User: The target is a bacterial MIP18 family-like domain-containing protein, possibly just one domain of it, and the binder is a nanobody.

Target sequence: MRTELNEVEKRVVEELKKVKDPETGSDIVSLGLVYGMTIEGSYAEIWVSFARRLNVCPFCKAIGWTMIDKITRDIVARLEAMGFRRIKVVESINPSIAYYGGEEEG

Starting nanobody: EVQLVESGGGLVQAGGSLRLSCAASGSISSENLRGWYRQAPGKQRVVVASIDSDGSTLYSNSVKGRFTISRDNAKNTVYLQMNSLKPEDTAVYYCWLTLENLKNYWGQGTQVTVSS

In silico complex, binder last:
């Protein structure tokens, strides 16, 4: 497998660096919140590490969910502007947990 | 160049056990190895187990108590111990890793078939 990023993948990384954490003002790549990505044609899947940010019970903290929603929406909007048609944002330590673009109903 | 080699799959009777291995090539640290997903024919891929760089593990509900993920940094390898196998565990199992360029990579997979 090749380890070099193609031009689309490089641009995705550049766009992710523009996504700011609203509490710190720093971008999510510098904060180590972006844990991986998978880009296949018009499909983009971004792996994020929100669970570590939310302490012991990240699902239970309403303030943390507001931050997650803002960051997730910014990621999605930027990827949509690049032309991606299917977008997922998932938890890095359990990619079955989707913050956006989870499995279709059923 | 990245190479992932999954091994340890095969045919096993229900209730049996298998141990999958995922070895990463040369310059790649086992800390980049993230876990295992599986894909059955005609179905979406699903993560079954993951392990973080600090050793924290996570399991899907369907495999909790039956599967164990572990990492051996000296061998640059991640393992999946699968016990009490069921026919519904039949799938191709893939390991994956993420490099510092943030891109995910996975191998060719290893077939696990559980007969009743």
């Amino acid at each position: 497998m090749r380890t070099e990023l193609n031009e689309v993948e490089k641009r995705v990384v550049e766009e992710l660096k523009k996504v700011k954490d609203p509490e710190t003002g720093s971008d999510i790549v510098s904060l180590g919140l972006v844990y991986g990505m998978t880009i296949e044609g018009s499909y983009a899947e971004i792996w994020v590490s929100f669970a570590r940010r939310l302490n012991v019970c990240p699902f239970c903290k309403a303030i943390g969910w507001t931050m997650i929603d803002k960051i997730t929406r910014d990621i999605v909007a930027r990827l949509e502007a690049m032309g991606f048609r299917r977008i997922k944002v998932v938890e890095s330590i359990n990619p079955s947990i989707a913050y956006y673009g989870g499995e279709e109903e059923g | 160049e990245v190479q992932l080699v999954e091994s340890g799959g095969g045919l096993v009777q229900a209730g049996g056990s298998l141990r999958l291995s995922c070895a990463a090539s040369g310059s790649i640290s086992s800390e980049n190895l993230r876990g295992w997903y599986r894909q059955a024919p005609g179905k979406q891929r699903v993560v079954v187990a993951s392990i973080d760089s600090d050793g924290s593990t996570l399991y899907s509900n369907s495999v909790k108590g039956r599967f164990t993920i572990s990492r051996d940094n000296a061998k640059n390898t991640v393992y999946l111990q699968m016990n009490s196998l069921k026919p519904e565990d039949t799938a191709v199992y893939y390991c994956w890793l993420t490099l510092e360029n943030l891109k995910n990579y996975w191998g060719q997979g290893t077939q696990v078939t559980v007969s009743s």

Where is the site?

Expert: It spans the target's N-terminal segment, a nearby helix, the strands carrying Tyr35 to Thr38 and Trp47, and the loop around Ile93. The nanobody reaches it through its CDR loops, chiefly CDR3, and some framework residues. Numbering is sequential along each chain, not by an antibody scheme. All structures and effects on binding here come from computation rather than experiment.

User: Taking the starting nanobody as the reference, what does Arg34Trp/Asp52Glu/Leu58Asn/Asn104His do?

Expert: Predicted affinity decreases. The original residues touch target Tyr35, Arg52, Ile93 and the strand around Met37, so all three CDRs are disturbed at once. The variant has no reliable pose, and no single substitution can be blamed.

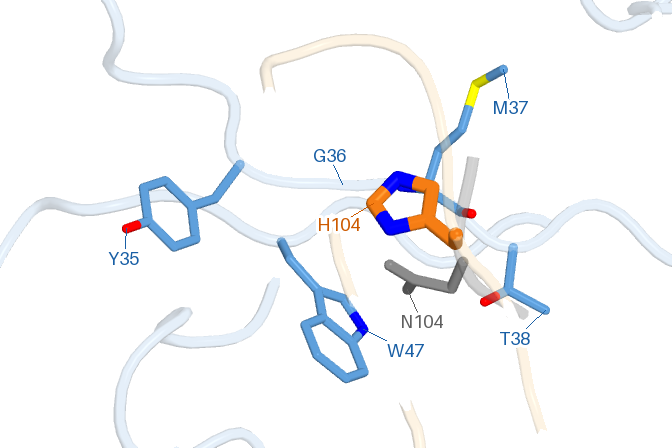
Asn104His laid onto the reference pose near target Met37 and Trp47, with the old side chain gray, the new one orange and target residues blue. In every panel, a dashed line is a polar contact in that particular model; the text counts only contacts that most of the models share.

User: What about Asp54Tyr/Asn101Phe/Asn104Leu/Tyr105Glu?

Expert: This set is predicted to be damaging. It removes Asp54's salt bridge to target Arg52 and replaces three CDR3 residues that hydrogen-bond to the target's N-terminus and strand. Those losses could matter, but the new complex is too uncertain to tell.

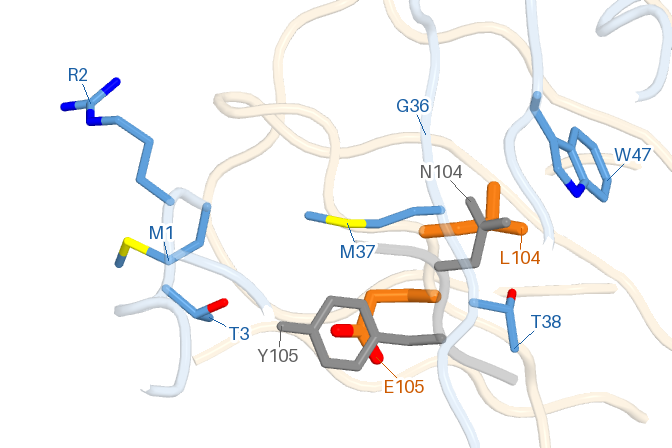
Asn104Leu and Tyr105Glu with target Met1 to Thr3, Met37 and Trp47.

User: And Leu99Ile alone?

Expert: Predicted affinity falls. Leu99, in CDR3, rests against target Thr3. Isoleucine branches closer to the backbone and might distort the loop, though without a dependable pose that is only an inference.

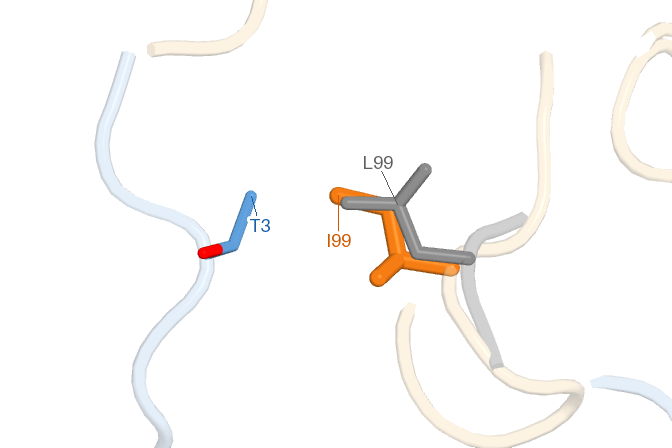
Leu99Ile beside target Thr3.

User: How does Asn101Met/Asn104Trp fare?

Expert: The pair is predicted to be damaging. In the reference, Asn101 hydrogen-bonds to the backbone of target Thr3, and Asn104 to target Thr38. Both amides give way to larger, greasier side chains whose placement remains unresolved.

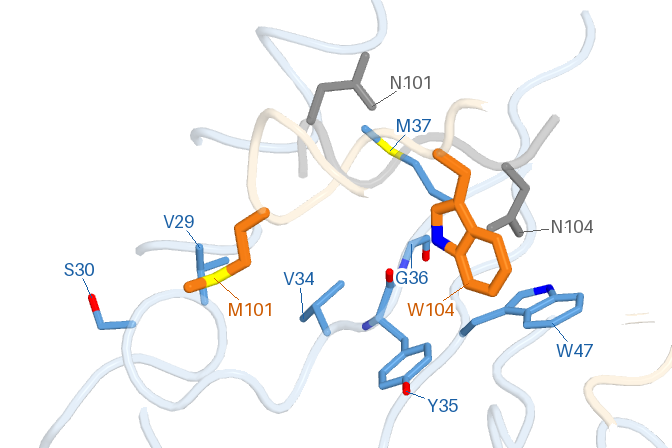
Asn101Met and Asn104Trp with target Val29, Val34, Met37 and Trp47.

User: What happens with Asn32Ser/Ser53Thr/Leu58Glu/Asn104Gln?

Expert: Predicted affinity decreases. Asn32 and Ser53 have no steady contacts to lose, whereas Leu58 lies against target Ile93 and Asn94, where a charge may fit poorly. No convincing pose emerges to separate that from the change at 104.

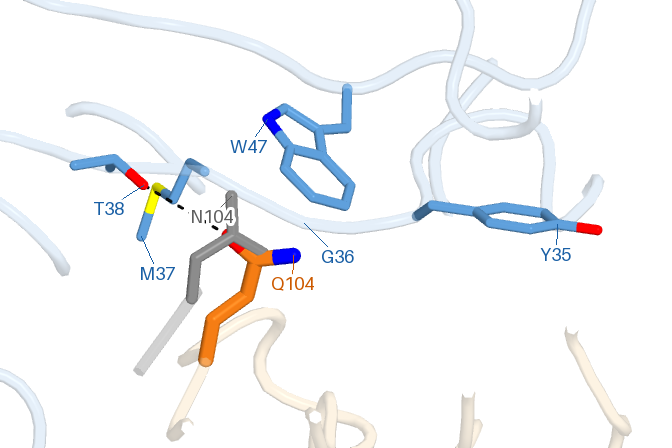
Asn104Gln near target Met37, Thr38 and Trp47.

User: What does Asn104Phe do by itself?

Expert: It is predicted to be tolerated, leaving the reference in place. Phenylalanine keeps the packing against target Gly36, Met37 and Trp47 and the backbone hydrogen bond to Met37. It loses the bond to target Thr38 but reaches Tyr35, suggesting that nonpolar contact can stand in for the polar one.

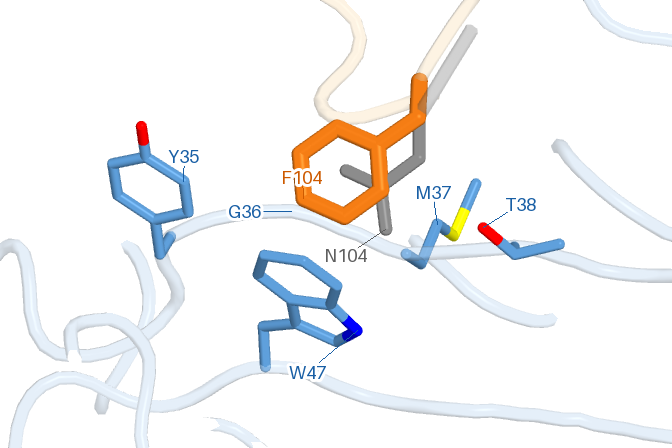
Phe104 in place of asparagine, with target Tyr35 to Thr38 and Trp47.

User: And Lys103Pro/Asn104Ser?

Expert: Predicted affinity drops. Proline cannot reproduce Lys103's salt bridge to target Glu9 and restricts the backbone, while serine offers less packing surface. Either could contribute, and the binding arrangement is uncertain.

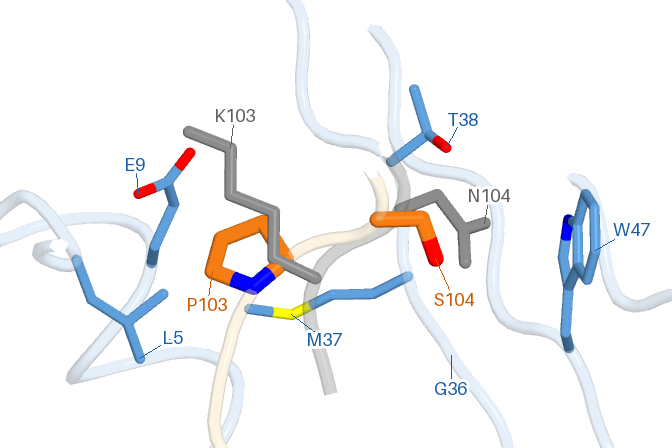
Lys103Pro and Asn104Ser laid onto the reference pose near target Leu5, Glu9 and Met37.

User: How about Ser50Trp/Leu99Gln/Asn101Val/Leu102Ile?

Expert: Together they are predicted to be damaging. Ser50 and Asn101 normally hydrogen-bond to the backbone of target Ile93 and Thr3, respectively, and the leucines touch target Thr3 and Val34. The variant cannot be placed reliably, so the cause stays open.

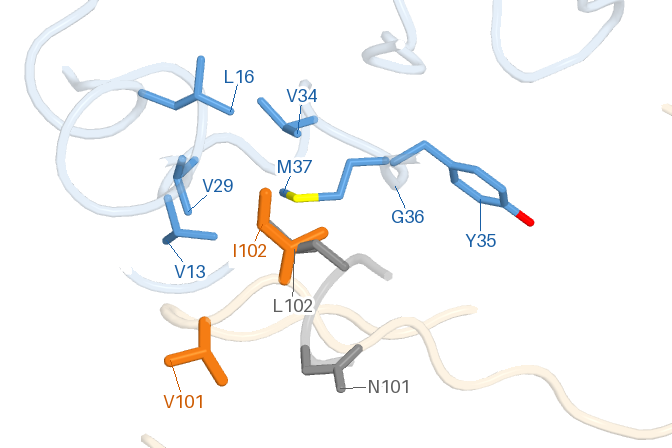
Asn101Val and Leu102Ile with target Val13, Val29, Val34 and Met37.

User: What is the effect of Asn104Arg?

Expert: Predicted affinity decreases, and no trustworthy pose remains. Since phenylalanine is tolerated here, size alone is an unlikely reason. A charge may be poorly suited to the surface formed by target Gly36, Met37 and Trp47.

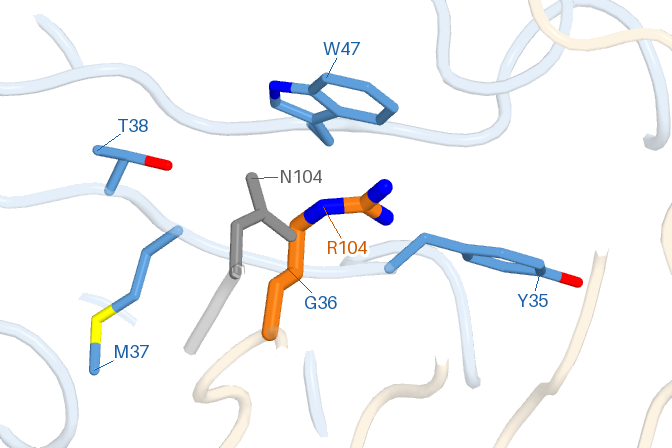
Asn104Arg near target Gly36, Met37 and Trp47.

User: What about Asn32Arg/Trp96Tyr?

Expert: Predicted affinity increases, and this becomes the reference. In CDR1, Asn32 has no steady contact, but arginine reaches the backbone of target Gly32 and Val34 with hydrogen bonds and lies against Tyr35. In CDR3, Tyr96 keeps target Trp47 but gives up Pro95. Elsewhere, binder Trp106 shifts from target Thr38 to Trp47, while binder Arg34 and Leu99 lose their contacts. The new hydrogen bonds are a plausible cause, although neither substitution is isolated.

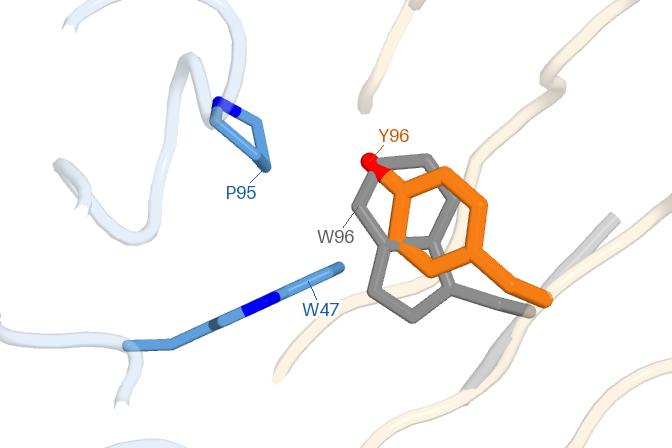
Trp96Tyr with target Trp47 and Pro95.

User: On that background, what does Ser27His/Leu33Ser do?

Expert: It is predicted to be damaging. His27 only grazes target Thr3. Leu33 sits against target Trp47 and Ile93, and serine trades that packing for a hydrogen bond to Tyr35. Binder Arg32 also loses its bond to target Gly32. The new polar contact may not repay the lost nonpolar cover.

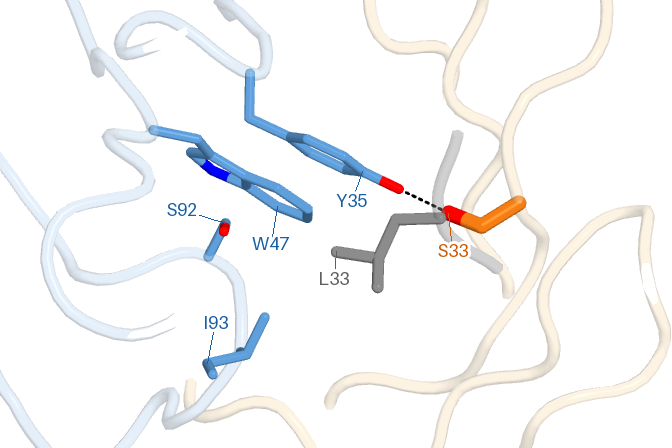
Leu33Ser among target Tyr35, Trp47, Ser92 and Ile93.

User: And Leu102Met?

Expert: Predicted affinity increases greatly, making this the reference. Both side chains, in CDR3, nestle against target Val13, Val29 and Val34, and the backbone hydrogen bond to Met37 persists. Binder Val47 gains a backbone bond to target Ser96, while Tyr105 stops packing against target Thr3. These contacts do not explain so large a gain, but flexible, unbranched methionine may fit the hydrophobic pocket better.

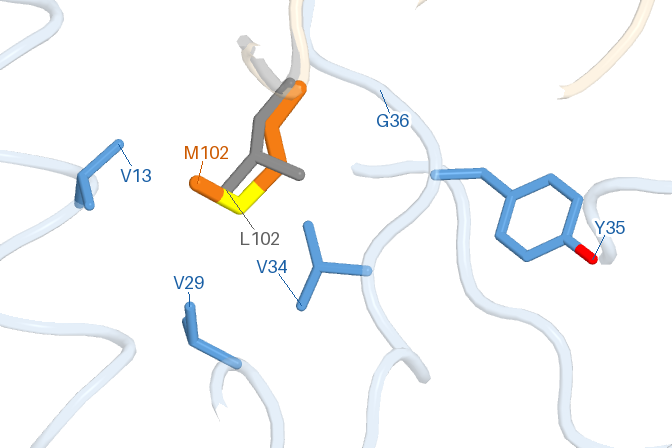
Leu102Met with target Val13, Val29 and Val34.

User: How does Glu31Asp/Leu58Phe/Asn104Ile/Tyr105Phe compare?

Expert: It is predicted to be advantageous and is carried forward as the reference. Position 31 has no steady contact either way, and Phe58 keeps target Ile93 and Asn94. Ile104 retains the packing on target Gly36, Met37 and Trp47 without asparagine's hydrogen bonds. Phe105 loses a bond to the backbone of target Arg2 but covers Met1 through Thr3. Binder Leu33, Leu99 and Met102 also gain contacts. Better nonpolar packing may outweigh the lost bonds, but the credit belongs to the set.

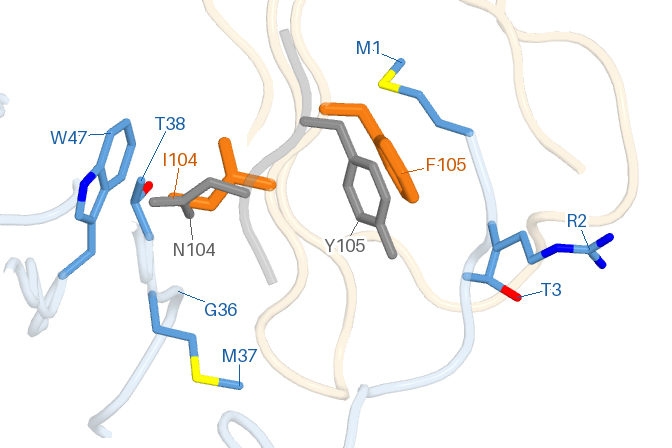
Asn104Ile and Tyr105Phe with target Met1 to Thr3, Met37 and Trp47.

User: What happens with Tyr96Asp?

Expert: Predicted affinity decreases. Tyrosine lies against target Trp47, which the short, charged aspartate hardly reaches. Binder Tyr37 picks up that tryptophan, but Leu33 loses it, and binder Arg32 and Asp52 each lose a contact. A larger nonpolar side chain at 96 seems to support the surrounding interface.

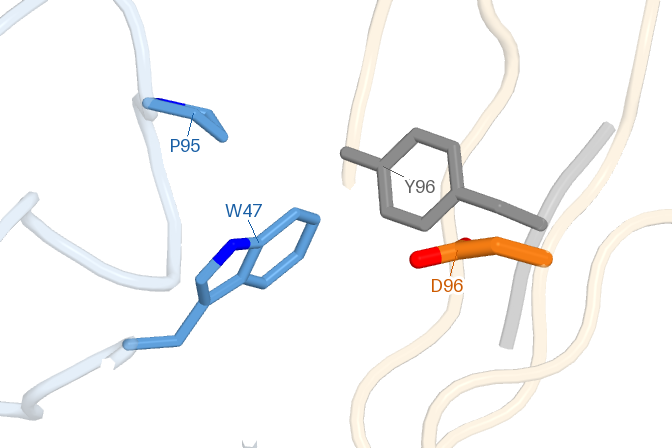
Tyr96Asp near target Trp47 and Pro95.

User: And Asp52Tyr/Thr98Ser/Leu99Gln/Ile104Val?

Expert: The combination is predicted to be damaging. Tyr52 gives up aspartate's hydrogen bond to target Tyr35 but bonds to target Ser49 and Ser92 and packs more widely. Ser98 and Gln99 bond to the backbone of target Tyr35 and Thr3, respectively. However, position 98 leaves target Trp47, and both Val104 and Met102 lose their packing on target Met37. Extra hydrogen bonds apparently do not compensate for thinner packing at the centre.

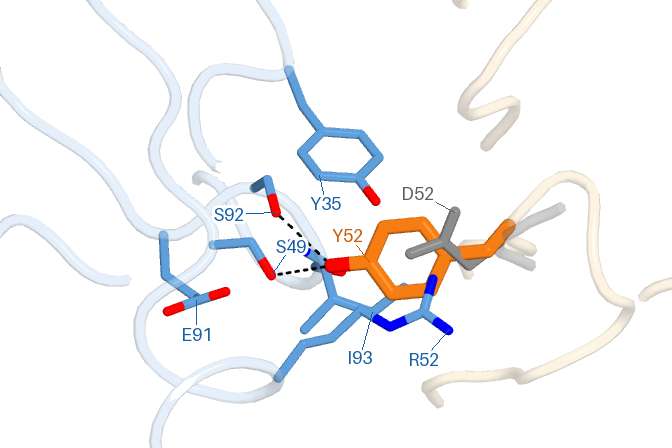
Asp52Tyr with target Tyr35, Ser49, Arg52, Ser92 and Ile93.

User: What does Met102Asp do?

Expert: Predicted affinity decreases sharply, and the pose becomes unreliable. Methionine contacts target Val13, Val29 and the stretch from Val34 to Met37. Aspartate would probably underfill that pocket and bury a charge among nonpolar groups.

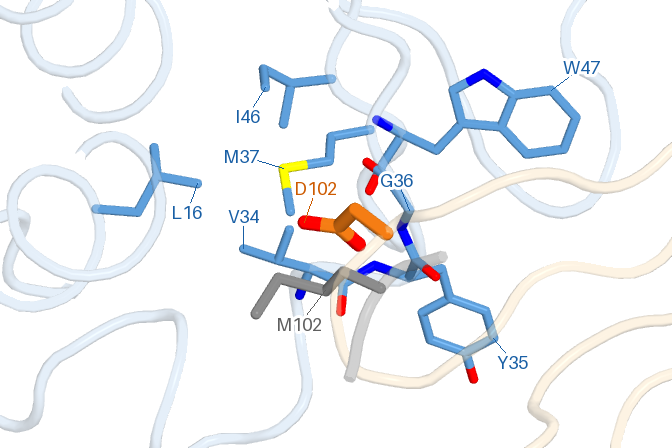
Met102Asp laid onto the reference pose near target Leu16, Val34 and Met37.

User: How about Asp52Asn/Met102Glu?

Expert: This is predicted to be severely damaging, with no credible pose. Asp52 hydrogen-bonds to target Tyr35 in the reference, and its replacement may contribute. Given the aspartate result at 102, though, another carboxylate in that pocket is the likelier cause.

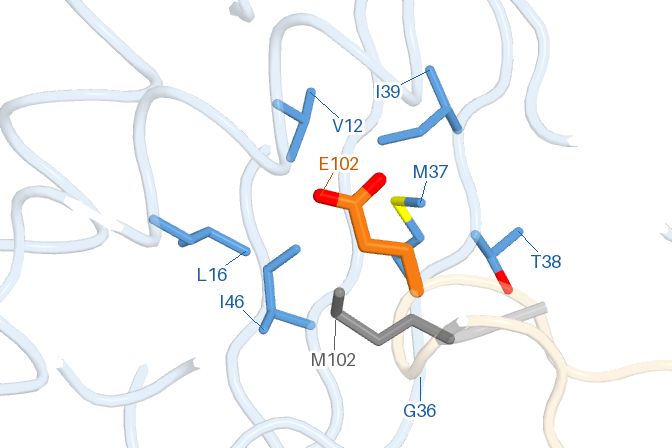
Met102Glu laid onto the reference pose near target Val12, Leu16 and Met37.

User: What about Phe58Ile/Leu99Lys?

Expert: Predicted affinity falls steeply. Ile58 keeps target Ile93 but loses Asn94, and Lys99 leaves target Thr3 and merely brushes Tyr35. Binder Met102 also loses its packing on target Met37. These modest changes do not fully explain the drop or show which substitution drives it.

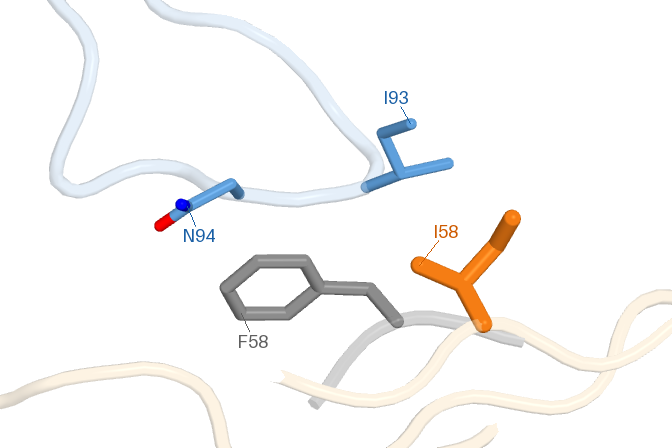
Phe58Ile beside target Ile93 and Asn94.

User: And Tyr96Ile/Met102Tyr?

Expert: Predicted affinity decreases. Ile96 still touches target Trp47, and Tyr102 keeps most of methionine's contacts but misses target Val29. Binder Thr98 loses target Trp47, Leu33 loses target Ser92, and binder Tyr37 gains target Pro95. A rigid ring may fit the pocket less well, though the change at 96 could also be responsible.

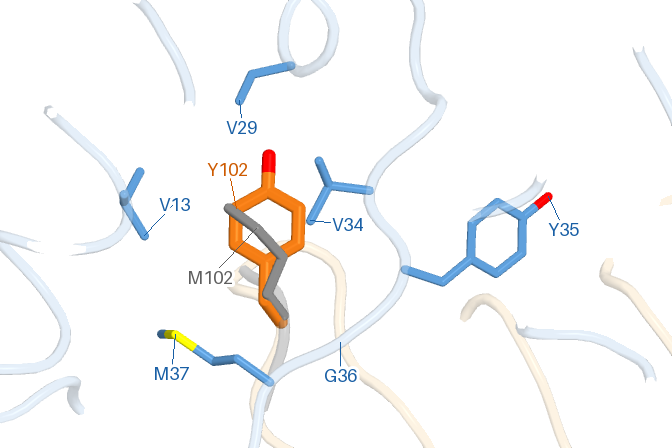
Met102Tyr with target Val13, Val29, Val34 and Met37.

User: Which design is best overall?

Expert: The one carrying Glu31Asp/Asn32Arg/Leu58Phe/Trp96Tyr/Leu102Met/Asn104Ile/Tyr105Phe. Its predicted affinity is far above the start's, and its modelled interface is moderately confident.

Final nanobody: EVQLVESGGGLVQAGGSLRLSCAASGSISSDRLRGWYRQAPGKQRVVVASIDSDGSTFYSNSVKGRFTISRDNAKNTVYLQMNSLKPEDTAVYYCYLTLENMKIFWGQGTQVTVSS

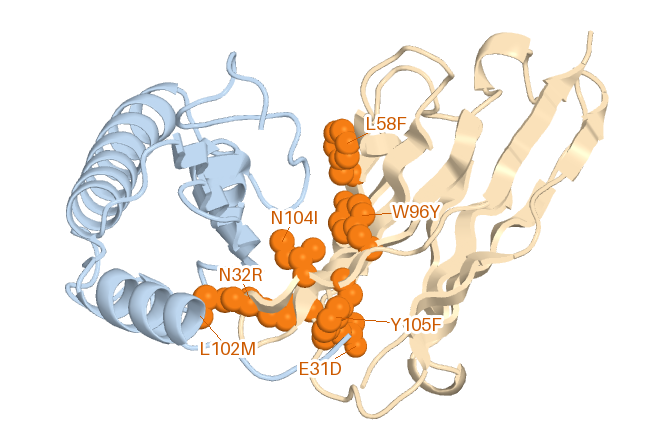
The final complex, with the target pale blue, the binder pale orange and side chains that differ from the start as orange spheres.

User: What does this target want from a binder?

Expert: The predictions favor a nonpolar core centred on CDR3. The clearest preference is methionine at binder position 102, filling the pocket of target Val13, Val29 and Val34 while its backbone bonds to Met37. Around target Trp47, they favor Leu33, Tyr96, Thr98 and Ile104. At the edges, Phe58 covers target Ile93, and Leu99 and Phe105 cover the target's N-terminus.

Polar contacts surround this core: binder Arg32 and Asp52 to target Tyr35, Ser50 and Asn101 to the target backbone, and Lys103 to target Glu9. Most of these positions change only in combination, so their individual preferences are less certain.

The predictions disfavor acidic residues at 102, aspartate at 96, arginine at 104, isoleucine at 99, and sets of substitutions that trade central packing for extra hydrogen bonds.